Target, an acyl carrier protein from Nitrosomonas marina: MSANKVVKGILSEKLGVDRRSIRMESRIGDDLGADSLKYLEIIIALESGLDIRIEDADAEKVVTVRDLLDVVRNEVDLKRQAKAA

Starting nanobody: QVQLVESGGGLVQAGGSLRLSCAASGRSISDYNAGWFRQAPGKEREFVAAISWDGSDTYYADSVKGRFTISRDNAKNTVYLQMNSLKPEDTAVYYCAALSPDFGDSSGGFLVAYWGQGTQVTVSS

In silico complex, binder last:
């Protein structure tokens, strides 16, 4: 399952928002309604679902769905590179 | 403004248990969702567990589910982490955290508002 599909699915499930309403420019807090605890729950679900680790510093920089996707894709890519080494 | 001090760390054999405490001062911890994070040597800090301000919701990293329990006693201004069935890979400095209530708003809040100084947990095989 693609990272893009996993991220949107988790956001829809955890925040109770329609998947079709999630835009790349949507702000995870202000537009989609996440507080700090809900956001942490989303990070945990992503780490589990994709078998990756998201550093606190990277998680703190996320504002939009695009930001989250960029962080997730980078970690997936790094994990793939580490296994190939 | 909020000071967090962890205690209860130490050396324990694999399979053992430890209970960490996080005492808050300066302000009531009941104003905050709280969490525990850990950092092993040579690794980045990682999430361990979180609890809502009123204690009604808890969350755990997959690596600790079923073994660790986060709790809070707001009357004592304290957050706890009960660690059972400890493994050598649980060896780390454990940090208590007060989570920011402002995450994701236009004011630019951070995920963690206040960090503790950390307590060392070492699990030997």
């Amino acid at each position: 399952m693609s990272a893009n599909k996993v991220v949107k699915g988790i956001l829809s499930e955890k925040l109770g928002v329609d998947r079709r309403s999630i835009r790349m420019e949507s702000r995870i807090g202000d537009d989609l309604g996440a507080d700090s605890l809900k956001y942490l729950e989303i990070i945990i679900a992503l780490e589990s679902g994709l078998d990756i680790r998201i550093e606190d510093a990277d998680a703190e920089k996320v504002v939009t769905v695009r930001d989250l996707l960029d962080v997730v894709r980078n970690e997936v890519d790094l994990k793939r590179q580490a296994k190939a080494a | 403004q909020v000071q967090l001090v962890e205690s209860g760390g130490g050396l324990v054999q694999a399979g053992g248990s430890l209970r960490l405490s996080c005492a808050a001062s300066g302000r009531s911890i009941s104003d905050y969702n709280a969490g525990w994070f850990r950092q092993a040597p040579g690794k980045e800090r990682e999430f361990v567990a979180a609890i809502s301000w009123d204690g009604s919701d808890t969350y755990y990293a997959d690596s600790v589910k079923g073994r660790f329990t986060i709790s809070r006693d707001n009357a004592k201004n304290t957050v706890y982490l009960q660690m059972n069935s400890l493994k050598p890979e649980d060896t780390a400095v454990y940090y208590c955290a007060a989570l920011s209530p402002d995450f994701g708003d236009s004011s630019g809040g951070f995920l963690v508002a206040y960090w503790g100084q950390g307590t060392q947990v070492t699990v030997s095989s």

The site comprised a helical stretch of the target from Ser36 to Ile44, a neighbouring patch from Arg53 to Val63, and Ile28, Gly29, Ala34 and Asp35. It offered hydrophobic side chains flanked by acidic ones. Numbering is sequential along each chain rather than by an antibody scheme. Substituted residues belong to the binder, and the residues they touch belong to the target. All structures and binding effects are model predictions, which experiments might not reproduce.

Design 1 changed tyrosine 59 to leucine in CDR2, and leucine 99 to tryptophan and phenylalanine 110 to leucine in CDR3. Tyr59 had packed on Leu37 and Glu41, while the other two only grazed the target. The design was predicted to strengthen binding and became the current lead. Leu59 packed on Leu40 and Glu41, and Trp99 on Leu40. Binder Asn33 and Pro101 gained hydrogen bonds to Ser36, and binder Gly109 to the Glu60 backbone. Better burial of Leu40 may have contributed.

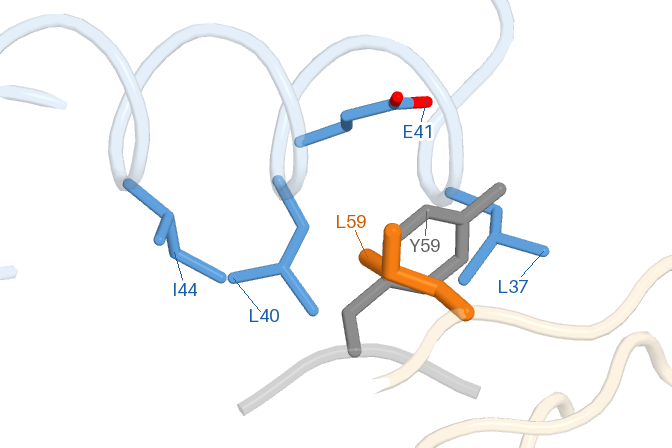
Tyrosine 59 to leucine beside target Leu37, Leu40, Glu41 and Ile44, with the old side chain gray, the new one orange and the target blue. Here and below, any dashes link polar atoms that lie close in one sampled model; the description keeps to bonds found in a majority of the models.

Design 2 changed asparagine 33 to leucine in CDR1, leucine 59 to histidine and glycine 109 to lysine. Asn33 had bonded to Ser36, Leu59 had packed on Leu40 and Glu41, and Gly109 had bonded to Glu60. By the model, it was far less likely to bind than the current lead. No reliable placement emerged, so contacts could not explain the result.

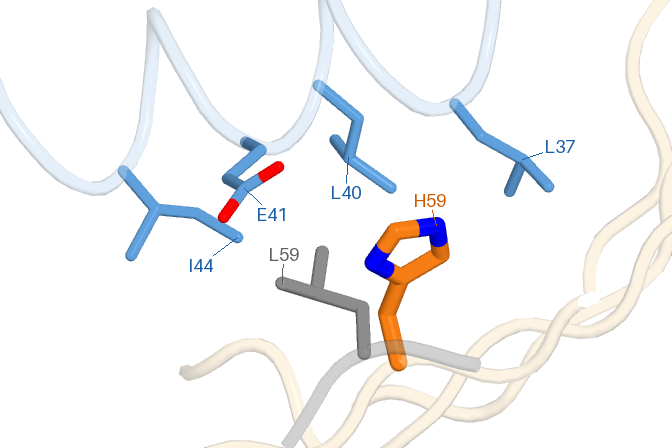
Leucine 59 to histidine, with target Leu37, Leu40, Glu41 and Ile44.

Design 3 combined leucine 59 to tyrosine, aspartate 105 to serine and leucine 110 to glycine. Leu59 had rested on Leu40 and Glu41, Asp105 had no steady partner, and Leu110 lightly touched the site. Predicted binding weakened. The binder shifted, Tyr59 found no lasting contact, and binder Ser100 and Gly109 lost their backbone hydrogen bonds, suggesting a poorer overall fit.

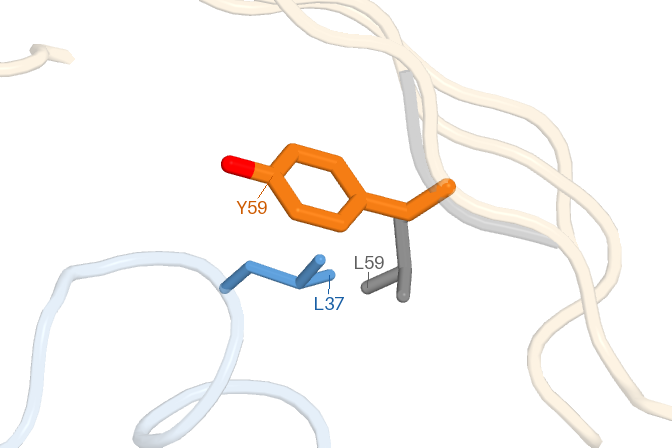
Leucine 59 to tyrosine near target Leu37, with the old binder overlaid on the new pose.

Design 4 paired leucine 59 to threonine with aspartate 105 to asparagine. Only Leu59 had held steady contacts, with Leu40 and Glu41. This pair was also predicted to weaken binding. Thr59 packed on Leu37 instead, and binder Pro101 lost a hydrogen bond to Ser36. The shorter threonine probably could not cover the same surface.

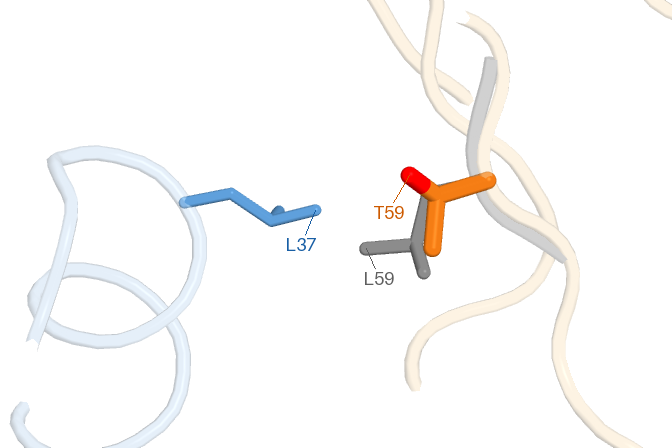
Leucine 59 to threonine near target Leu37, with the old binder overlaid on the new pose.

Design 5 changed serine 100 to aspartate, glycine 108 to leucine and leucine 111 to glutamine. The Ser100 backbone had bonded to Ser36, Gly108 had brushed Glu60, Val62 and Val63, and Leu111 had packed on Glu60. The model rated binding less likely. Asp100 kept its bond and Gln111 added one to Glu60, but binder Phe103 left Ile28 and the Gly109 bond disappeared. Extra negative charge may also have suited this acidic target poorly.

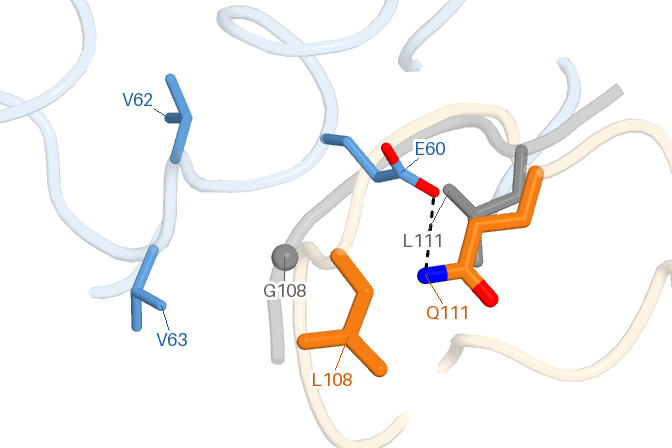
Glycine 108 to leucine and leucine 111 to glutamine, with target Glu60, Val62 and Val63.

Design 6 introduced serine 106 to leucine, glycine 108 to tryptophan and glycine 109 to methionine. Ser106 and Gly108 had skimmed the Val63 region, and Gly109 had bonded to Glu60. Predicted binding was essentially unchanged, and design 1 remained the current lead. Trp108 packed on Tyr39 and binder Leu110 on Asp56, perhaps offsetting the lost backbone bond at position 109.

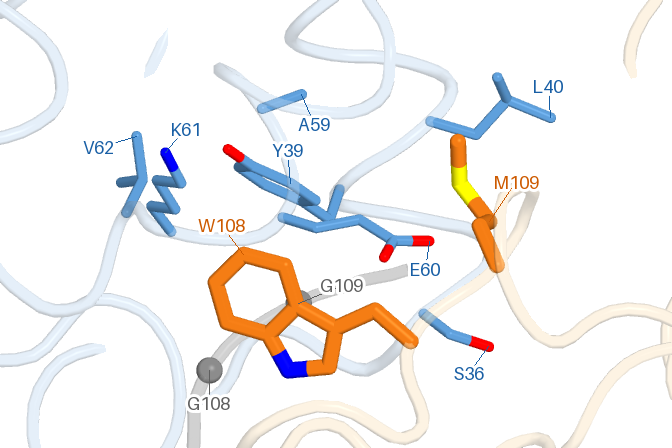
Glycine 108 to tryptophan and glycine 109 to methionine near target Tyr39, Leu40 and Glu60, with the old binder overlaid on the new pose.

Design 7 changed aspartate 102 to tyrosine, serine 106 to arginine and valine 112 to phenylalanine. Asp102 had grazed Ser36 and Ser106 had grazed Val63, while Val112 made no steady contact. The design was far more likely to bind, by the model, and became the current lead. Phe112 packed on Glu60 and binder Leu111 reached Ala57, although the Gly109 bond was lost. Tyr102 and Arg106 touched the target only lightly. Added packing and a more positive CDR3 were plausible causes, but no substitution was tested alone.

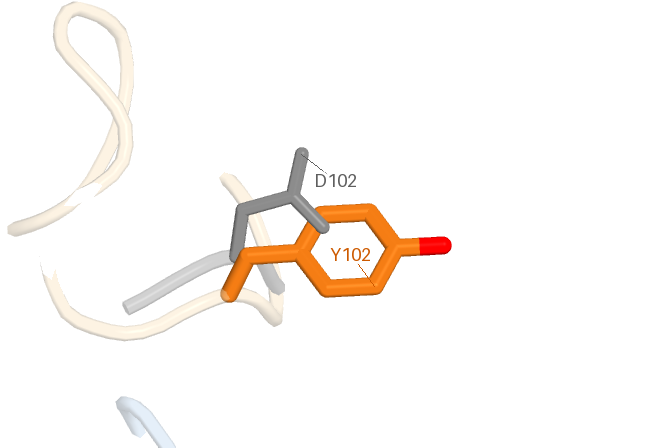
Aspartate 102 to tyrosine, with no target residue close enough to be drawn.

Design 8 paired proline 101 to tyrosine with leucine 111 to tyrosine. The Pro101 backbone had bonded to Ser36, and Leu111 had packed on Asp56, Ala57 and Glu60. Predicted binding fell sharply. In a shifted pose, Tyr101 merely brushed Ser36 and Tyr111 retained only Glu60. Proline's rigid ring may have held the loop in shape for hydrogen bonding.

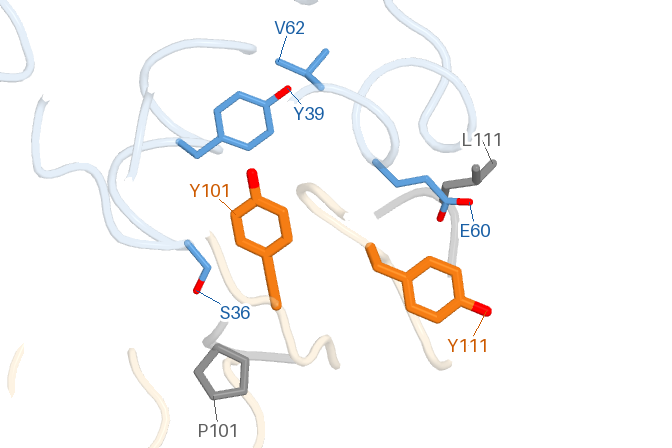
Proline 101 to tyrosine and leucine 111 to tyrosine near target Ser36, Tyr39, Glu60 and Val62, with the old binder overlaid on the new pose.

Design 9 combined leucine 59 to phenylalanine, proline 101 to methionine and aspartate 105 to tyrosine. Leu59 had packed on Glu41, Pro101 had bonded to Ser36, and Asp105 had grazed Glu60. The model made binding much less likely. The binder moved, Phe59 and Tyr105 reached Ile44, and binder Arg106 formed a salt bridge with target Glu47. These gains apparently could not make up for Met101 losing the Ser36 bonds and binder Phe103 leaving Ile28, Gly29 and Asp35.

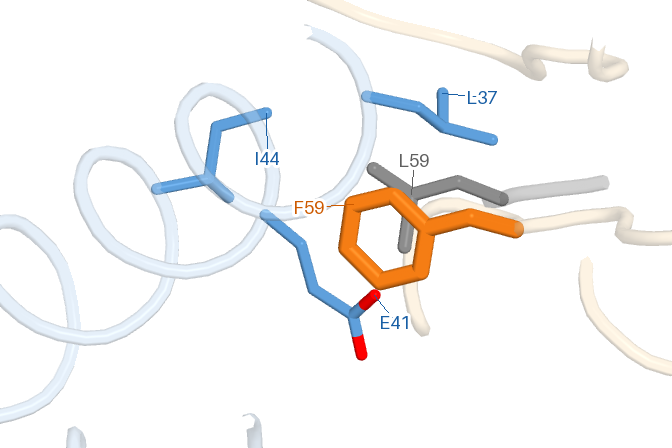
Leucine 59 to phenylalanine, with target Leu37, Glu41 and Ile44.

Design 10 paired asparagine 33 to valine with leucine 110 to lysine. Asn33 had bonded to Ser36, and Leu110 had brushed Leu40 and Asp56. The pair was predicted to strengthen binding, and this design became the current lead. Neither new side chain made firm contact, but binder Leu111 gained packing on Tyr39 and a backbone hydrogen bond to Glu60. The benefit may have come from a reseated loop or from lysine's charge near the acidic surface.

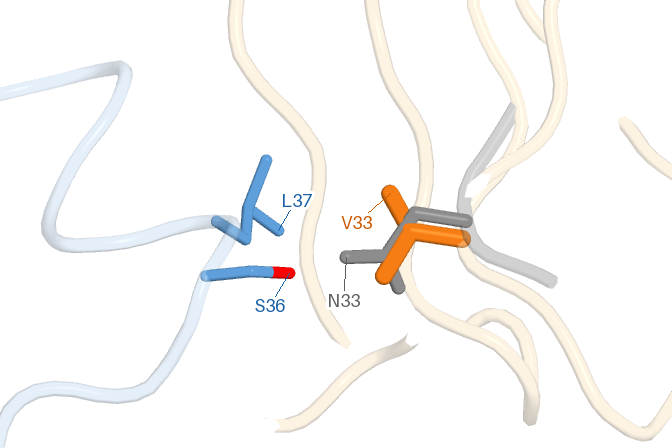
Asparagine 33 to valine, with target Ser36 and Leu37.

Design 11 changed valine 33 to leucine, leucine 59 to alanine and phenylalanine 103 to methionine. Val33 had skimmed Ser36 and Leu37, Leu59 had covered Leu37, Leu40 and Glu41, and Phe103 had packed on Ile28, Gly29, Asp35, Tyr39 and Val63. Modelled binding was much weaker. Leu33 packed more closely, but Ala59 kept only Glu41, Met103 had no steady contact, and the shifted pose broke the salt bridge from binder Arg45 to Asp56. Flexible methionine seemed a poor replacement for the broad aromatic ring.

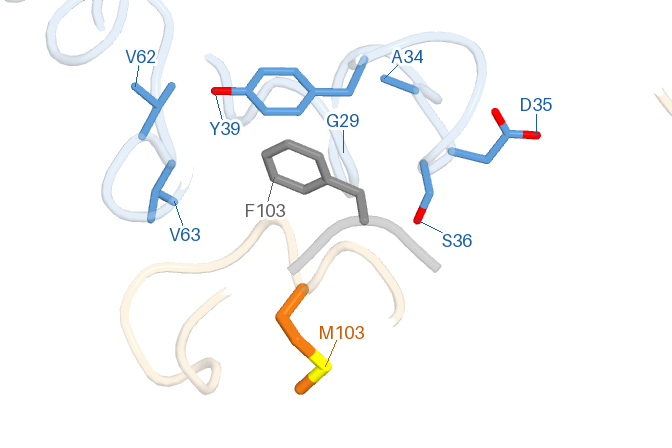
Phenylalanine 103 to methionine, with target Gly29, Asp35, Tyr39 and Val63.

Design 12 introduced aspartate 57 to threonine, tyrosine 102 to asparagine and phenylalanine 112 to asparagine. Asp57 had grazed Leu37, Tyr102 had grazed Ser36, and Phe112 had packed on Leu40 and Asp56. Binding became far less likely, by the model. Thr57 packed on Leu37 and binder Lys110 paired with Asp56, but Asn112 lost contact and binder Leu111 lost its Tyr39 packing and Glu60 bond. Removing aromatic bulk probably loosened CDR3.

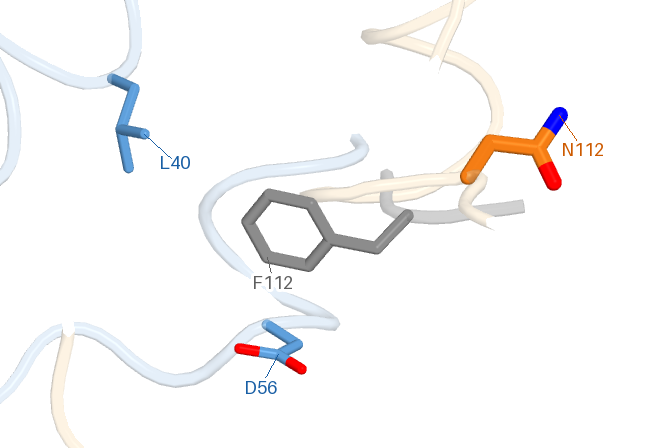
Phenylalanine 112 to asparagine, with target Leu40 and Asp56.

Design 13 combined valine 33 to phenylalanine, leucine 59 to aspartate and glycine 109 to leucine. Leu59 had covered Leu37, Leu40 and Glu41, whereas Val33 and Gly109 made only glancing contacts. A large loss of binding was predicted. Asp59 only brushed Leu37, the pose shifted, and binder Glu44 lost its salt bridge to Arg53. A carboxylate was probably ill suited to a position between leucines and a glutamate.

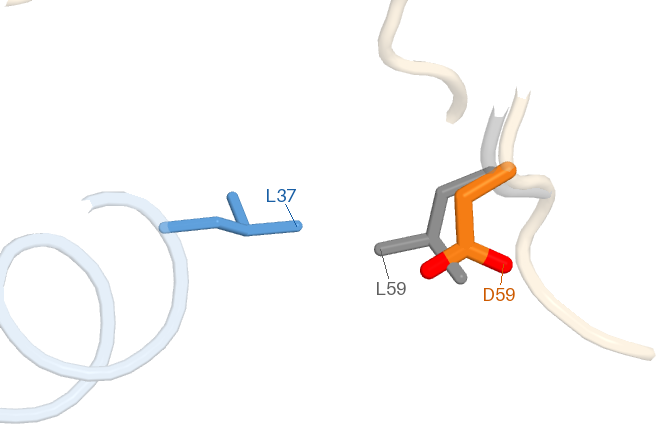
Leucine 59 to aspartate near target Leu37, with the old binder overlaid on the new pose.

Design 14 changed serine 52 to lysine, leucine 59 to serine and arginine 106 to phenylalanine. Ser52 had grazed Leu37, Leu59 had packed on Leu37, Leu40 and Glu41, and Arg106 had bonded to the Glu60 backbone. The substitutions were predicted to weaken binding greatly. Lys52 formed a salt bridge with Asp35, Ser59 bonded to Glu41, and Phe106 packed on Tyr39 and Glu60. Losing the Leu40 contact and arginine's charge and bond may have outweighed these additions.

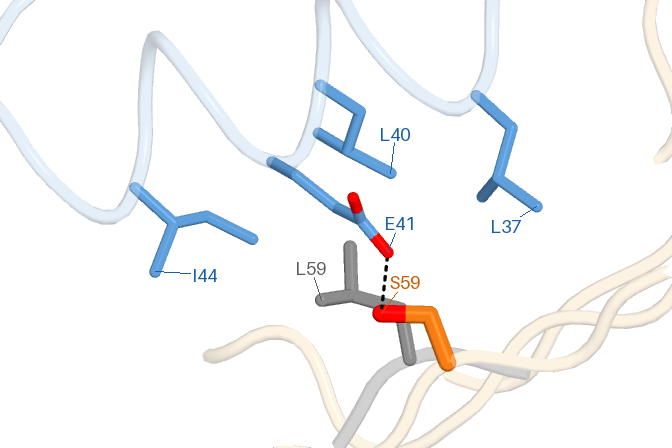
Leucine 59 to serine, with target Leu37, Leu40, Glu41 and Ile44.

Design 15 introduced isoleucine 51 to tyrosine, leucine 59 to methionine and glycine 109 to serine. Ile51 had no steady partner, Leu59 lay on its usual patch, and Gly109 skimmed Glu60. The model judged it far less likely to bind. Met59 exchanged Leu40 for Ile44, Ser109 packed on Glu60, and binder Leu111 lost its Tyr39 packing and Glu60 bond. Tyr51 stayed clear of the target, and the contacts only partly explained so large a drop.

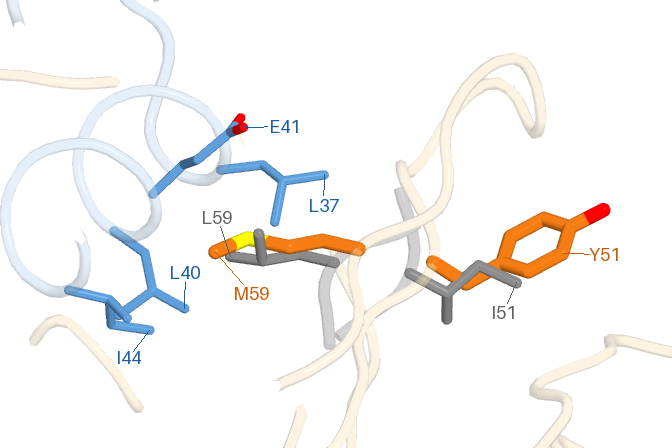
Leucine 59 to methionine and isoleucine 51 to tyrosine, with target Leu37, Leu40, Glu41 and Ile44.

Design 16 combined valine 33 to alanine, aspartate 57 to leucine and leucine 59 to asparagine. All three original residues had touched Leu37, though only Leu59 firmly. Predicted binding dropped steeply. Ala33 and Leu57 lost contact, Asn59 only grazed Leu37, and the binder shifted, breaking its salt bridge to Arg53. Polar asparagine probably could not sustain leucine's packing.

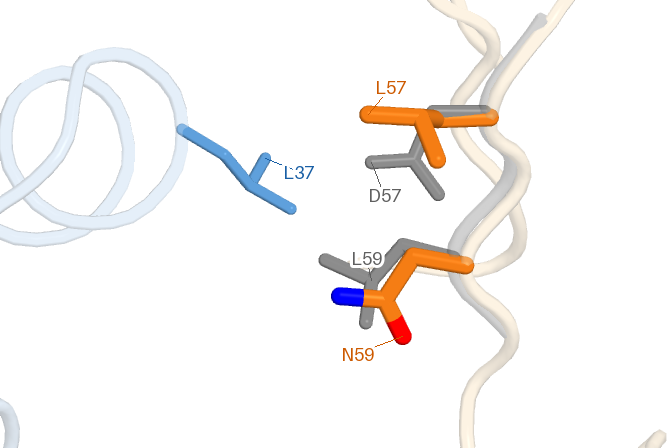
Leucine 59 to asparagine and aspartate 57 to leucine near target Leu37, with the old binder overlaid on the new pose.

Design 17 paired serine 100 to arginine with arginine 106 to glycine. Ser100 had bonded to Ser36, and Arg106 had bonded to and packed on Glu60. By the model, binding was much less likely. Both bonds disappeared, the pose shifted, and binder Arg45 lost its salt bridge to Asp56. Net charge was unchanged, which suggested that where the arginine sat mattered.

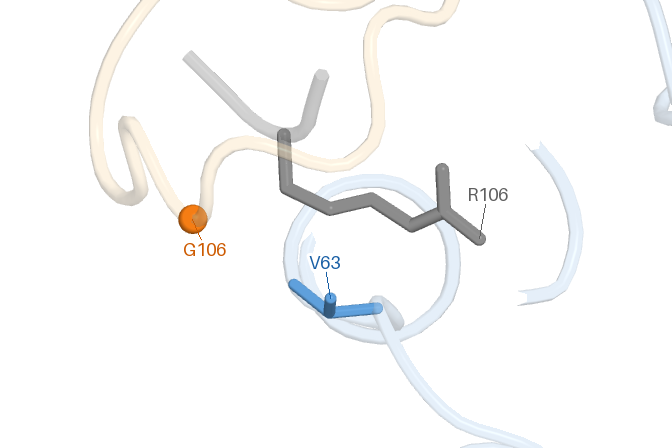
Arginine 106 to glycine near target Val63, with the old binder overlaid on the new pose.

Design 10 was the best overall, with a confidently modelled interface and much stronger predicted binding than the starting nanobody. It carried the substitutions of designs 1, 7 and 10.

Final nanobody: QVQLVESGGGLVQAGGSLRLSCAASGRSISDYVAGWFRQAPGKEREFVAAISWDGSDTLYADSVKGRFTISRDNAKNTVYLQMNSLKPEDTAVYYCAAWSPYFGDRSGGKLFAYWGQGTQVTVSS

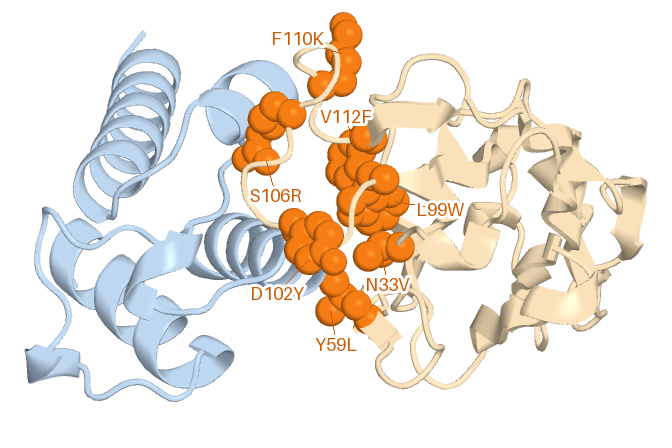
The final complex, with the target pale blue, the binder pale orange and side chains differing from the start as orange spheres.

The predictions favored hydrophobic cover of target Leu40 by binder Phe47, Leu59, Trp99 and Phe112, with binder Phe103 spread across the patch around Tyr39. They also favored backbone hydrogen bonds from binder Ser100 and Pro101 to Ser36, and binder Arg106 and Leu111 against Glu60. Framework Glu44 and Arg45 supplied salt bridges to target Arg53 and Asp56. Binder Val33, Tyr102 and Lys110 accompanied predicted gains without firm contacts, and a less acidic CDR3 appeared helpful.

The predictions disfavored replacing binder Leu59, whether with smaller, polar, aromatic or more flexible residues, and removing Pro101, Phe103, Arg106 or Phe112. Because substitutions always came in groups, these individual preferences remained inferences. New salt bridges or extra packing did not rescue predicted binding when the central contacts were disturbed.